# Nanobody substitutions at the interface with an MJ1316 domain protein

The target is a bacterial MJ1316 RNA cyclic group end recognition domain-containing protein.

Target sequence: MIPIQDLFSKIRWDKEFGKGHFEIGYEDHWEEKIIRIAFKKIVFEEGNHFSFQIKLGGEMVTIPFHRIKEVYRDGGIIWQRSR

Starting nanobody (numbered sequentially along the chain): QVQLVESGGGSVQAGGSLRLSCAASGRTVSSLDMAWFRQAPGKERENVAVIDGLFGTTYYAESVKGRFTISRDNAKNTVYLQMNSLKPEDTAVYYCAARKPNFGYGDEASLFDYWGQGTQVTVSS

Predicted structure:
């Protein structure tokens, strides 16, 4: 399994691979379950290499990258951390 | 506001090498997606190489893979394009470009917010 950084680079820059519909599964700290969100809804802060943001209920919520557990392409899992 | 200034262009014989530089101001190059584009006469501007602002990973167009290397020097706030084994078809105006990092976007020129003036590279056979 490739490092998540290499996968994200391929999604962002490979024209053929990147045309899919990608989702990120991250672990909800409070409920210990995986929440899926479209890759396109993720927002980055300048200079922040440790977390991403998503908009929930009109507020930006910060999620650490290490909470990403799964990545999906067109509904099929393509990347997963071992637990 | 980000300003980008390219240098290092010129004329070279096929098989030769050139190193392009892109000096940036306004923001740290390590916090941006930094890219080199080129435009040959009569063609659309195309992405050549990227060094990504999220993870520092690199991507290359197939036409230059193995011959060109993008790198950055954070202390000088500068990005480089080392071009080896140059071919006449590499003749173009080369542009440095930058944008804030994001997911799901491609390498198209319209997605980049900041541009340098361009530097001419001419490769003669």
């Amino acid at each position: 399994m490739i490092p998540i950084q290499d996968l994200f680079s391929k999604i962002r820059w490979d024209k053929e691979f990147g045309k899919g519909h990608f989702e990120i599964g991250y672990e909800d700290h409070w409920e210990e379950k995986i929440i899926r969100i479209a890759f396109k809804k993720i927002v980055f802060e300048e200079g922040n290499h440790f977390s991403f943001q998503i908009k929930l209920g009109g507020e930006m919520v910060t999620i650490p990258f290490h909470r990403i557990k799964e990545v999906y392409r067109d509904g099929g899992i393509i990347w997963q951390r071992s637990r | 506001q980000v300003q980008l200034v390219e240098s290092g262009g010129g004329s070279v014989q096929a098989g030769g090498s050139l190193r392009l530089s892109c000096a940036a101001s306004g923001r740290t190059v390590s916090s941006l997606d930094m890219a080199w584009f080129r435009q040959a006469p009569g063609k659309e501007r195309e992405n050549v190489a990227v060094i990504d602002g999220l993870f520092g990973t690199t991507y290359y167009a197939e036409s230059v893979k193995g011959r060109f290397t993008i790198s950055r020097d954070n202390a000088k706030n500068t990005v480089y394009l080392q071009m080896n084994s140059l071919k006449p078809e590499d003749t173009a105006v080369y542009y440095c470009a930058a944008r804030k990092p994001n997911f799901g976007y491609g390498d198209e020129a319209s997605l980049f917010d900041y541009w340098g003036q361009g530097t001419q590279v001419t490769v003669s056979s």

All structures and outcomes here are computed predictions that have not been tested experimentally.

## Trial 1: D33Y, Y59R and G106L

In the starting design, the first baseline, CDR1 residue D33 forms a salt bridge with target R12 and rests against target W13. Y59 in CDR2 contacts target W13 and D14, while G106 in CDR3 grazes R12 and W13.

Of the two designs, the baseline is the better predicted binder and is retained. The variant cannot be placed reliably. Removing an acid and adding a base near R12 may be unfavorable, but the substitutions are not separated.

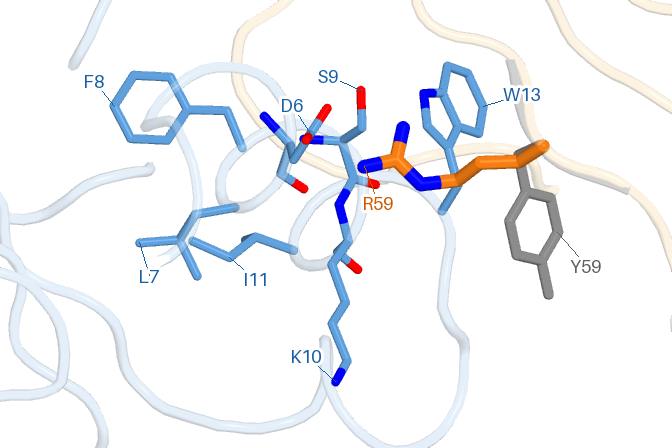
Y59R, overlaid on the baseline pose, near target S9, K10 and W13, with the old side chain gray, the new one orange and target residues blue. Throughout, dashed lines are the polar contacts of just the one model drawn; the text goes by what most predictions agree on, which may be fewer bonds.

## Trial 2: D52S and N102E

CDR2 residue D52 also pairs with target R12 and touches W13. N102 in CDR3 hydrogen-bonds to R12 through its backbone.

Predicted affinity turns out lower, so the baseline stands. The variant's pose is uncertain. Serine cannot keep the salt bridge, and glutamate may be repelled by target E45 and E46.

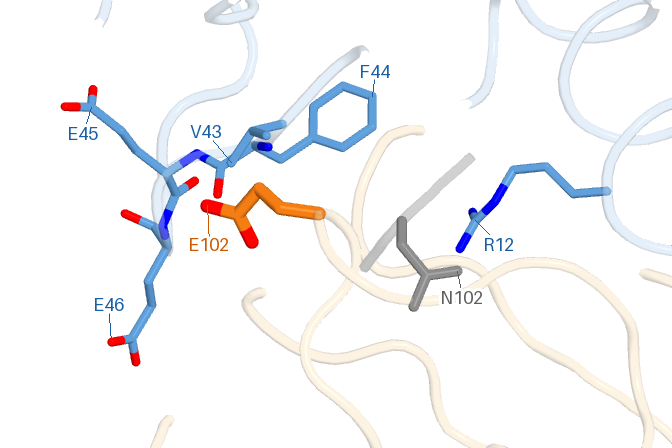
N102E, overlaid on the baseline pose, near target R12, F44, E45 and E46.

## Trial 3: F103A

The ring of F103 in CDR3 lies against target R12, F39, I42 and F44.

Given F103A, the nanobody is predicted to bind better, and this variant becomes the baseline. Alanine keeps the F39, I42 and F44 contacts, loses R12 and gains K40. A methyl group thus reaches the same hydrophobic patch, suggesting that the ring is bulkier than the site needs.

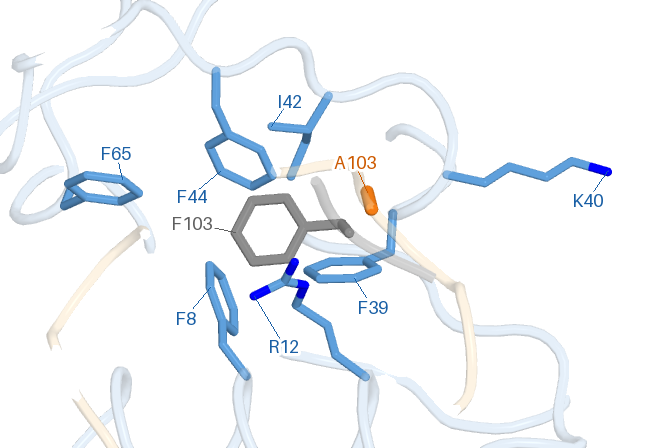
F103A with target R12, F39, K40, I42 and F44.

## Trial 4: F55N and D107F

F55 in CDR2 sits against target Q5, F8 and F65, and D107 in CDR3 touches target W13.

There is reason to expect much weaker binding, and neither substitution is kept. No dependable pose emerges. Small, polar asparagine probably covers the two target phenylalanines poorly, although added bulk at 107 may contribute.

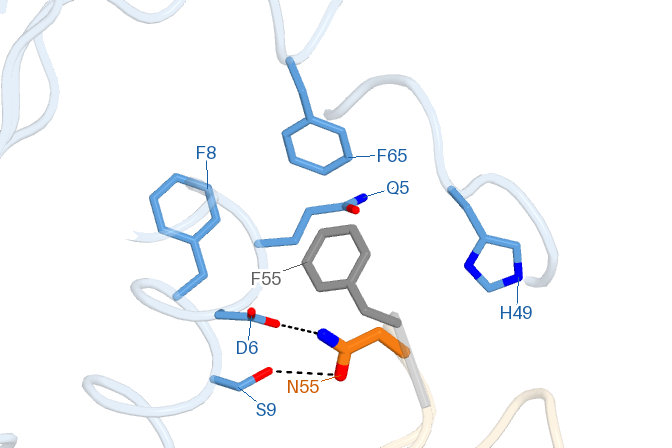
F55N with target Q5, F8, H49 and F65.

## Trial 5: V50I, D52S and P101V

In CDR2, V50 and D52 contact target W13, and D52 is paired with R12. P101 in CDR3 only brushes target R12 and F44.

The variant is predicted to be a far worse binder than the baseline, which remains. Its placement is unresolved. D52S is shared with trial 2, pointing to the lost charge, but crowding by isoleucine or a looser loop without proline could also matter.

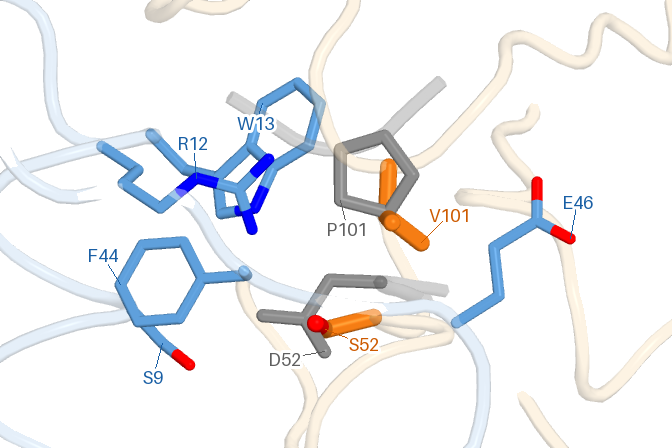
D52S and P101V with target R12, W13 and F44.

## Trial 6: R27N, F55W and D107G

CDR1 residue R27 forms a salt bridge with target E46. F55 covers target Q5, F8 and F65, and D107 touches W13.

Between the two, the variant is by far the better predicted binder and becomes the baseline. N27 holds E46 through a hydrogen bond. W55 keeps the phenylalanine's contacts, reaches target H49 and hydrogen-bonds to its backbone, as an indole NH can and a phenyl ring cannot.

G107 only skims R12 and W13, while binder Y105 gains target W13, D14 and K15. Binder D52 loses its W13 contact, and L54 its R12 contact. Both the larger ring and a resettled CDR3 may help, though their shares are unknown.

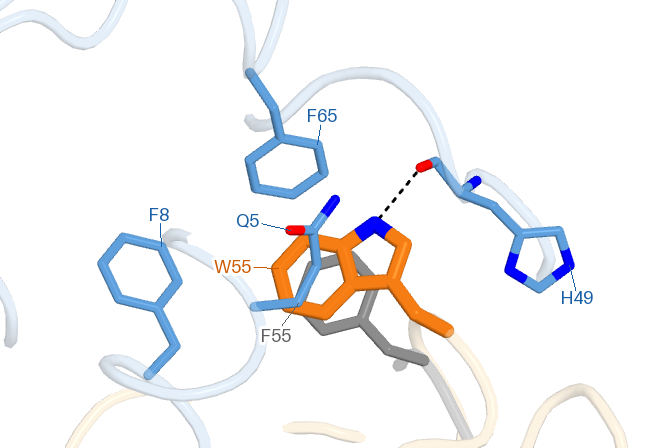
F55W with target Q5, F8, H49 and F65.

## Trial 7: K100Q, G107L and F112Y

All three positions lie in CDR3. K100 grazes target E46, G107 grazes R12 and W13, and F112 rests on W13.

Computed affinity falls sharply, and the baseline is unchanged. L107 now presses on W13, Y112 hardly reaches it, and Q100 has no persistent partner. CDR2 gains contacts with target S9, R12 and W13, but links from binder N27 to E46, Y59 to D14 and Y105 to R12 disappear. Leucine may disturb the fit around W13.

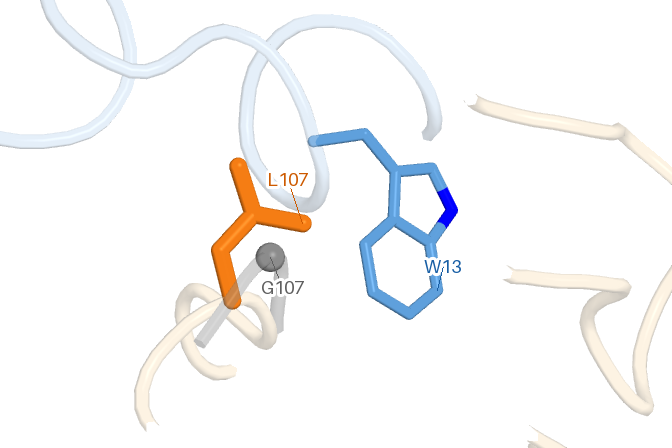
G107L with target W13.

## Trial 8: S30H, W55S and Y105L

S30 in CDR1 lies at the edge of target H49. W55 contacts target Q5, F8, H49 and F65, and Y105 in CDR3 spans target R12 through K15.

With these substitutions, the nanobody is expected to bind much worse, so they are dropped. The model finds no convincing pose. Two aromatic side chains vanish together, and the loss at 55 is a plausible cause, as in trial 4.

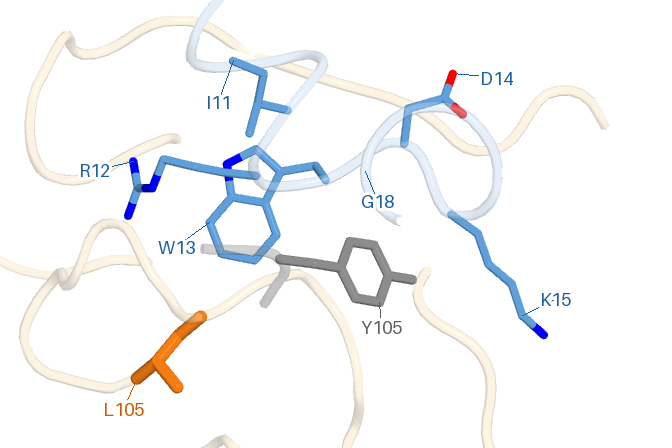
Y105L, overlaid on the baseline pose, near target R12, W13, D14 and K15.

## Trial 9: D33E, V50T and G107K

Binder D33 pairs with target R12, D33 and V50 both touch W13, and G107 lies just within reach of both target residues.

Binding is expected to be far weaker, and the baseline holds. The binding mode is uncertain. Glutamate may overshoot the salt bridge, threonine adds polarity beside W13, and lysine brings positive charge near R12.

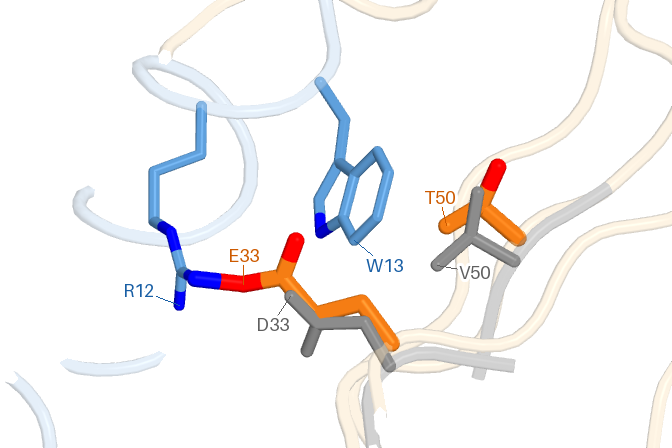
D33E and V50T with target R12 and W13.

## Trial 10: W55F, A103F and G107D

These substitutions restore three starting residues. Binder W55 contacts target Q5, F8, H49 and F65, A103 contacts F39, K40 and F44, and G107 skims R12 and W13.

Against this target, the variant is modelled as a much poorer binder and is set aside. F55 loses H49 and its hydrogen bond, while F103 trades K40 for R12 and I42. D107 touches W13 and forms a salt bridge with target K15, but binder Y105 loses W13, D14 and K15. The new ion pair apparently does not compensate. Because N27 remains, R27N alone seems unlikely to explain the earlier gains.

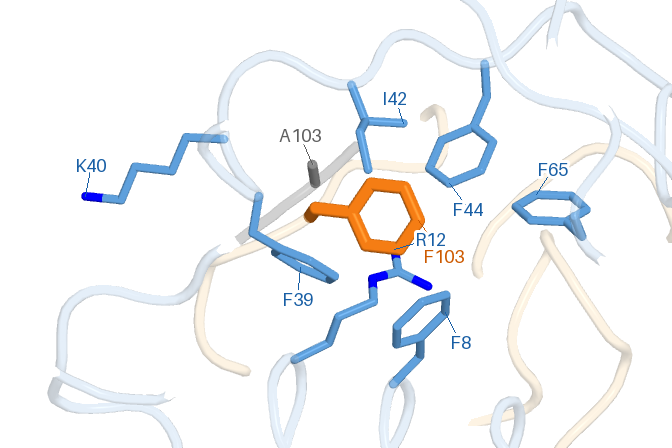
A103F with target R12, F39, K40, I42 and F44.

## Trial 11: T57L, R99E and P101M

T57 in CDR2 touches target S9. In CDR3, R99 lies against target W13, close to the like charge of R12, and P101 rests on target F44.

The baseline is much the stronger predicted binder of the pair and stays. The variant has no well-defined pose. R99E should relieve repulsion, but it may sacrifice useful arginine packing on the tryptophan. The other two substitutions could equally be responsible.

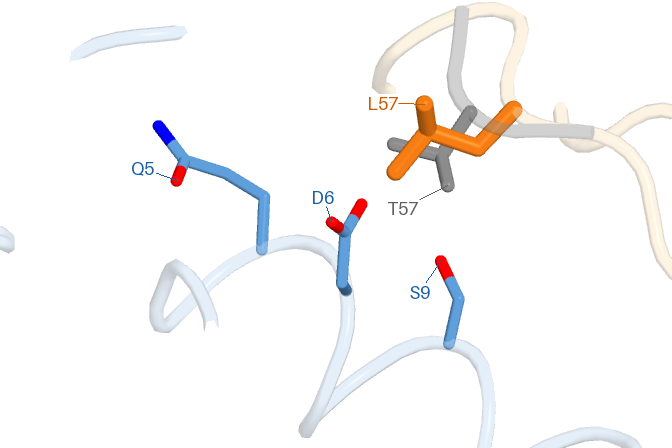
T57L with target Q5, D6 and S9.

## Trial 12: G107V and F112N

In CDR3, G107 makes marginal contact with target R12 and W13, and F112 lies against W13.

Predicted affinity comes out far lower, leaving the baseline in place. V107 meets W13, but N112 makes no lasting contact. Binder Y105 leaves W13 and gains target K40, while T57 loses target S9 and A103 loses F44. As in trial 7, a side chain at 107 seems a poor exchange for phenylalanine packing at 112.

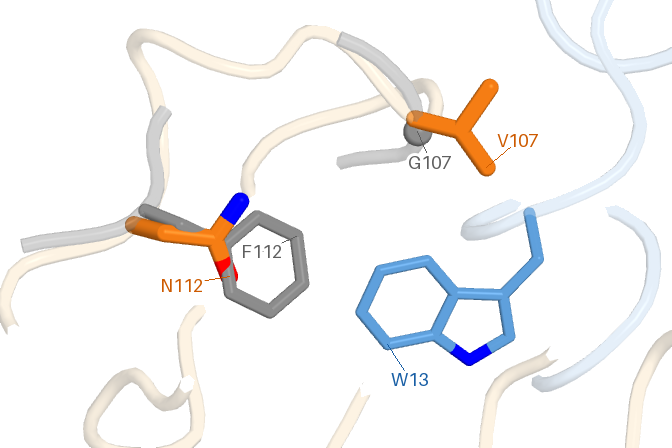
G107V and F112N with target W13.

## Trial 13: W55F, A103F and G107Y

Binder W55 covers target Q5, F8, H49 and F65, A103 meets F39, K40 and F44, and G107 borders R12 and W13.

So altered, the nanobody is predicted to bind far less well, and the baseline is kept. The variant differs from that of trial 10 only at 107, yet lacks a reliable pose, suggesting that tyrosine is harder to accommodate there than aspartate.

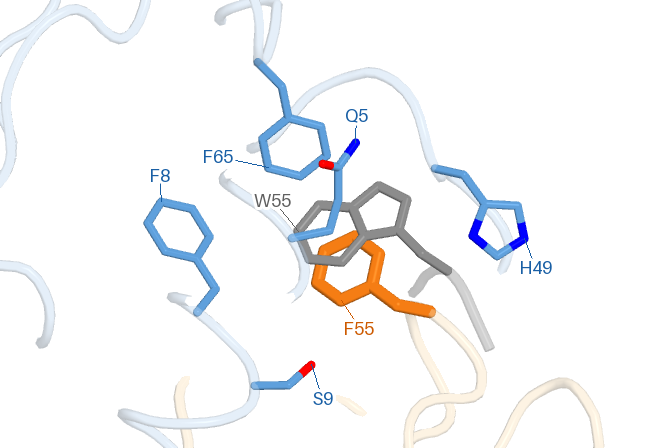
W55F with target Q5, F8, H49 and F65.

## Trial 14: G53Y and N102M

G53 in CDR2 just reaches target H49, and the backbone of binder N102 hydrogen-bonds to target R12.

The prediction is for weaker binding, so neither substitution carries forward. Y53 contacts target F44 and H49, with a backbone hydrogen bond to H49, and M102 preserves the bond to R12. Binder D52 and L54 gain contacts, while A103 loses target K40. These mostly added contacts do not explain the decline.

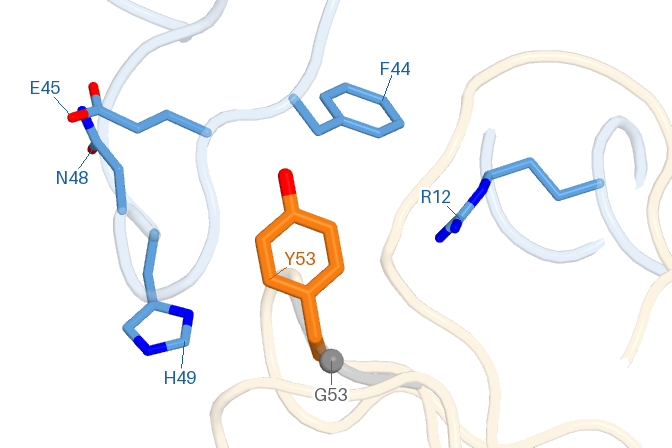
G53Y with target F44, N48 and H49.

## Trial 15: G104E and Y105Q

In CDR3, G104 brushes target R12 and F39, and Y105 lies across target R12, W13, D14 and K15.

The variant is predicted to bind better than the baseline and replaces it. E104 only grazes R12. Q105 contacts target I11, G18 and F39 and hydrogen-bonds to the backbones of G18 and G20. Binder G106 and G107 gain backbone-to-backbone hydrogen bonds with target I11 and R12, respectively.

This network appears to outweigh the loss of the D52 salt bridge to R12 and the A103 contact with F44. Glutamine's amide suits exposed backbone, although E104 may help shape the loop.

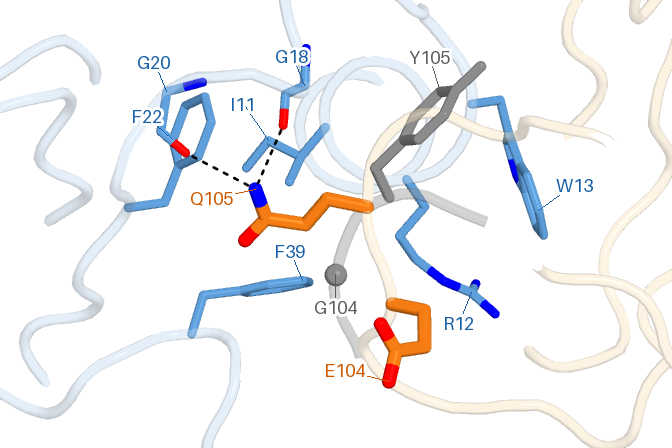
Y105Q and G104E with target I11, R12, G18, G20 and F39.

## Trial 16: V50G and D52W

In CDR2, V50 rests on target W13, while D52 now only skims R12 and W13.

Computed binding is far weaker, and the baseline is retained. W52 contacts target F8, S9, R12 and F44, but G50 scarcely reaches W13. Binder A35 gains W13 and L54 gains H49 and F65, while R99 loses W13. The inserted ring and missing valine may disrupt the enclosure of the target tryptophan.

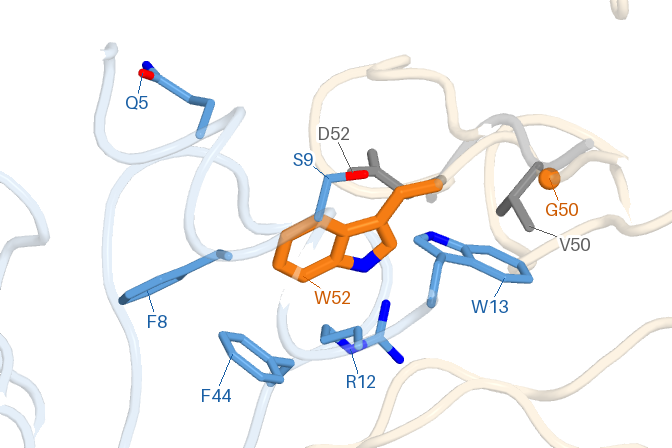
D52W and V50G with target F8, S9, R12, W13 and F44.

## Final design and what the target favors

The best design comes from trial 15 and carries R27N, F55W, F103A, G104E, Y105Q and D107G. It has a confidently modelled interface and is predicted to bind far better than the start.

Final sequence: QVQLVESGGGSVQAGGSLRLSCAASGNTVSSLDMAWFRQAPGKERENVAVIDGLWGTTYYAESVKGRFTISRDNAKNTVYLQMNSLKPEDTAVYYCAARKPNAEQGGEASLFDYWGQGTQVTVSS

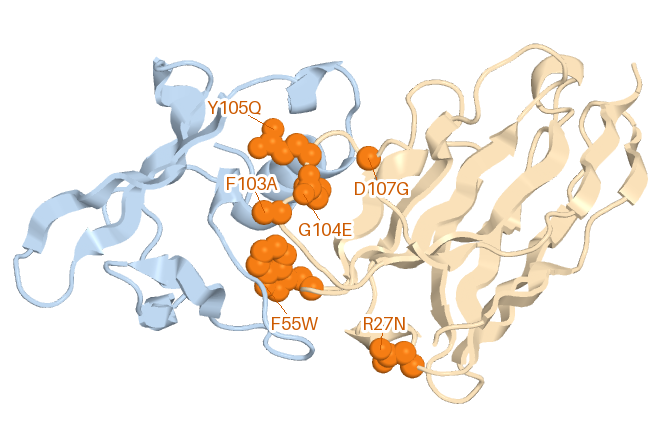
The final complex, with the target pale blue, the binder pale orange and side chains that differ from the start as orange spheres.

The predictions favor an interface centered on the target's helical R12 and W13. Binder D33 supplies an acid for R12, while V50, Y59, R99 and F112 surround W13 with aliphatic, aromatic and cationic side chains. Tryptophan at 55 covers target F8 and F65 and bonds to the H49 backbone. Binder L54 and P101 provide nonpolar contact with target F44, and N27 offers a polar partner for E46.

In CDR3, the predictions favor small alanine at 103 against target F39, glutamine at 105 for the G18 and G20 backbones, and glycines at 106 and 107 that bond to the backbone of I11 and R12.

They disfavor small polar residues at 55, replacing F112, and side chains at 107. Added contacts alone do not ensure better predicted binding. Only F103A is tested by itself, so the other preferences are inferred from combined substitutions.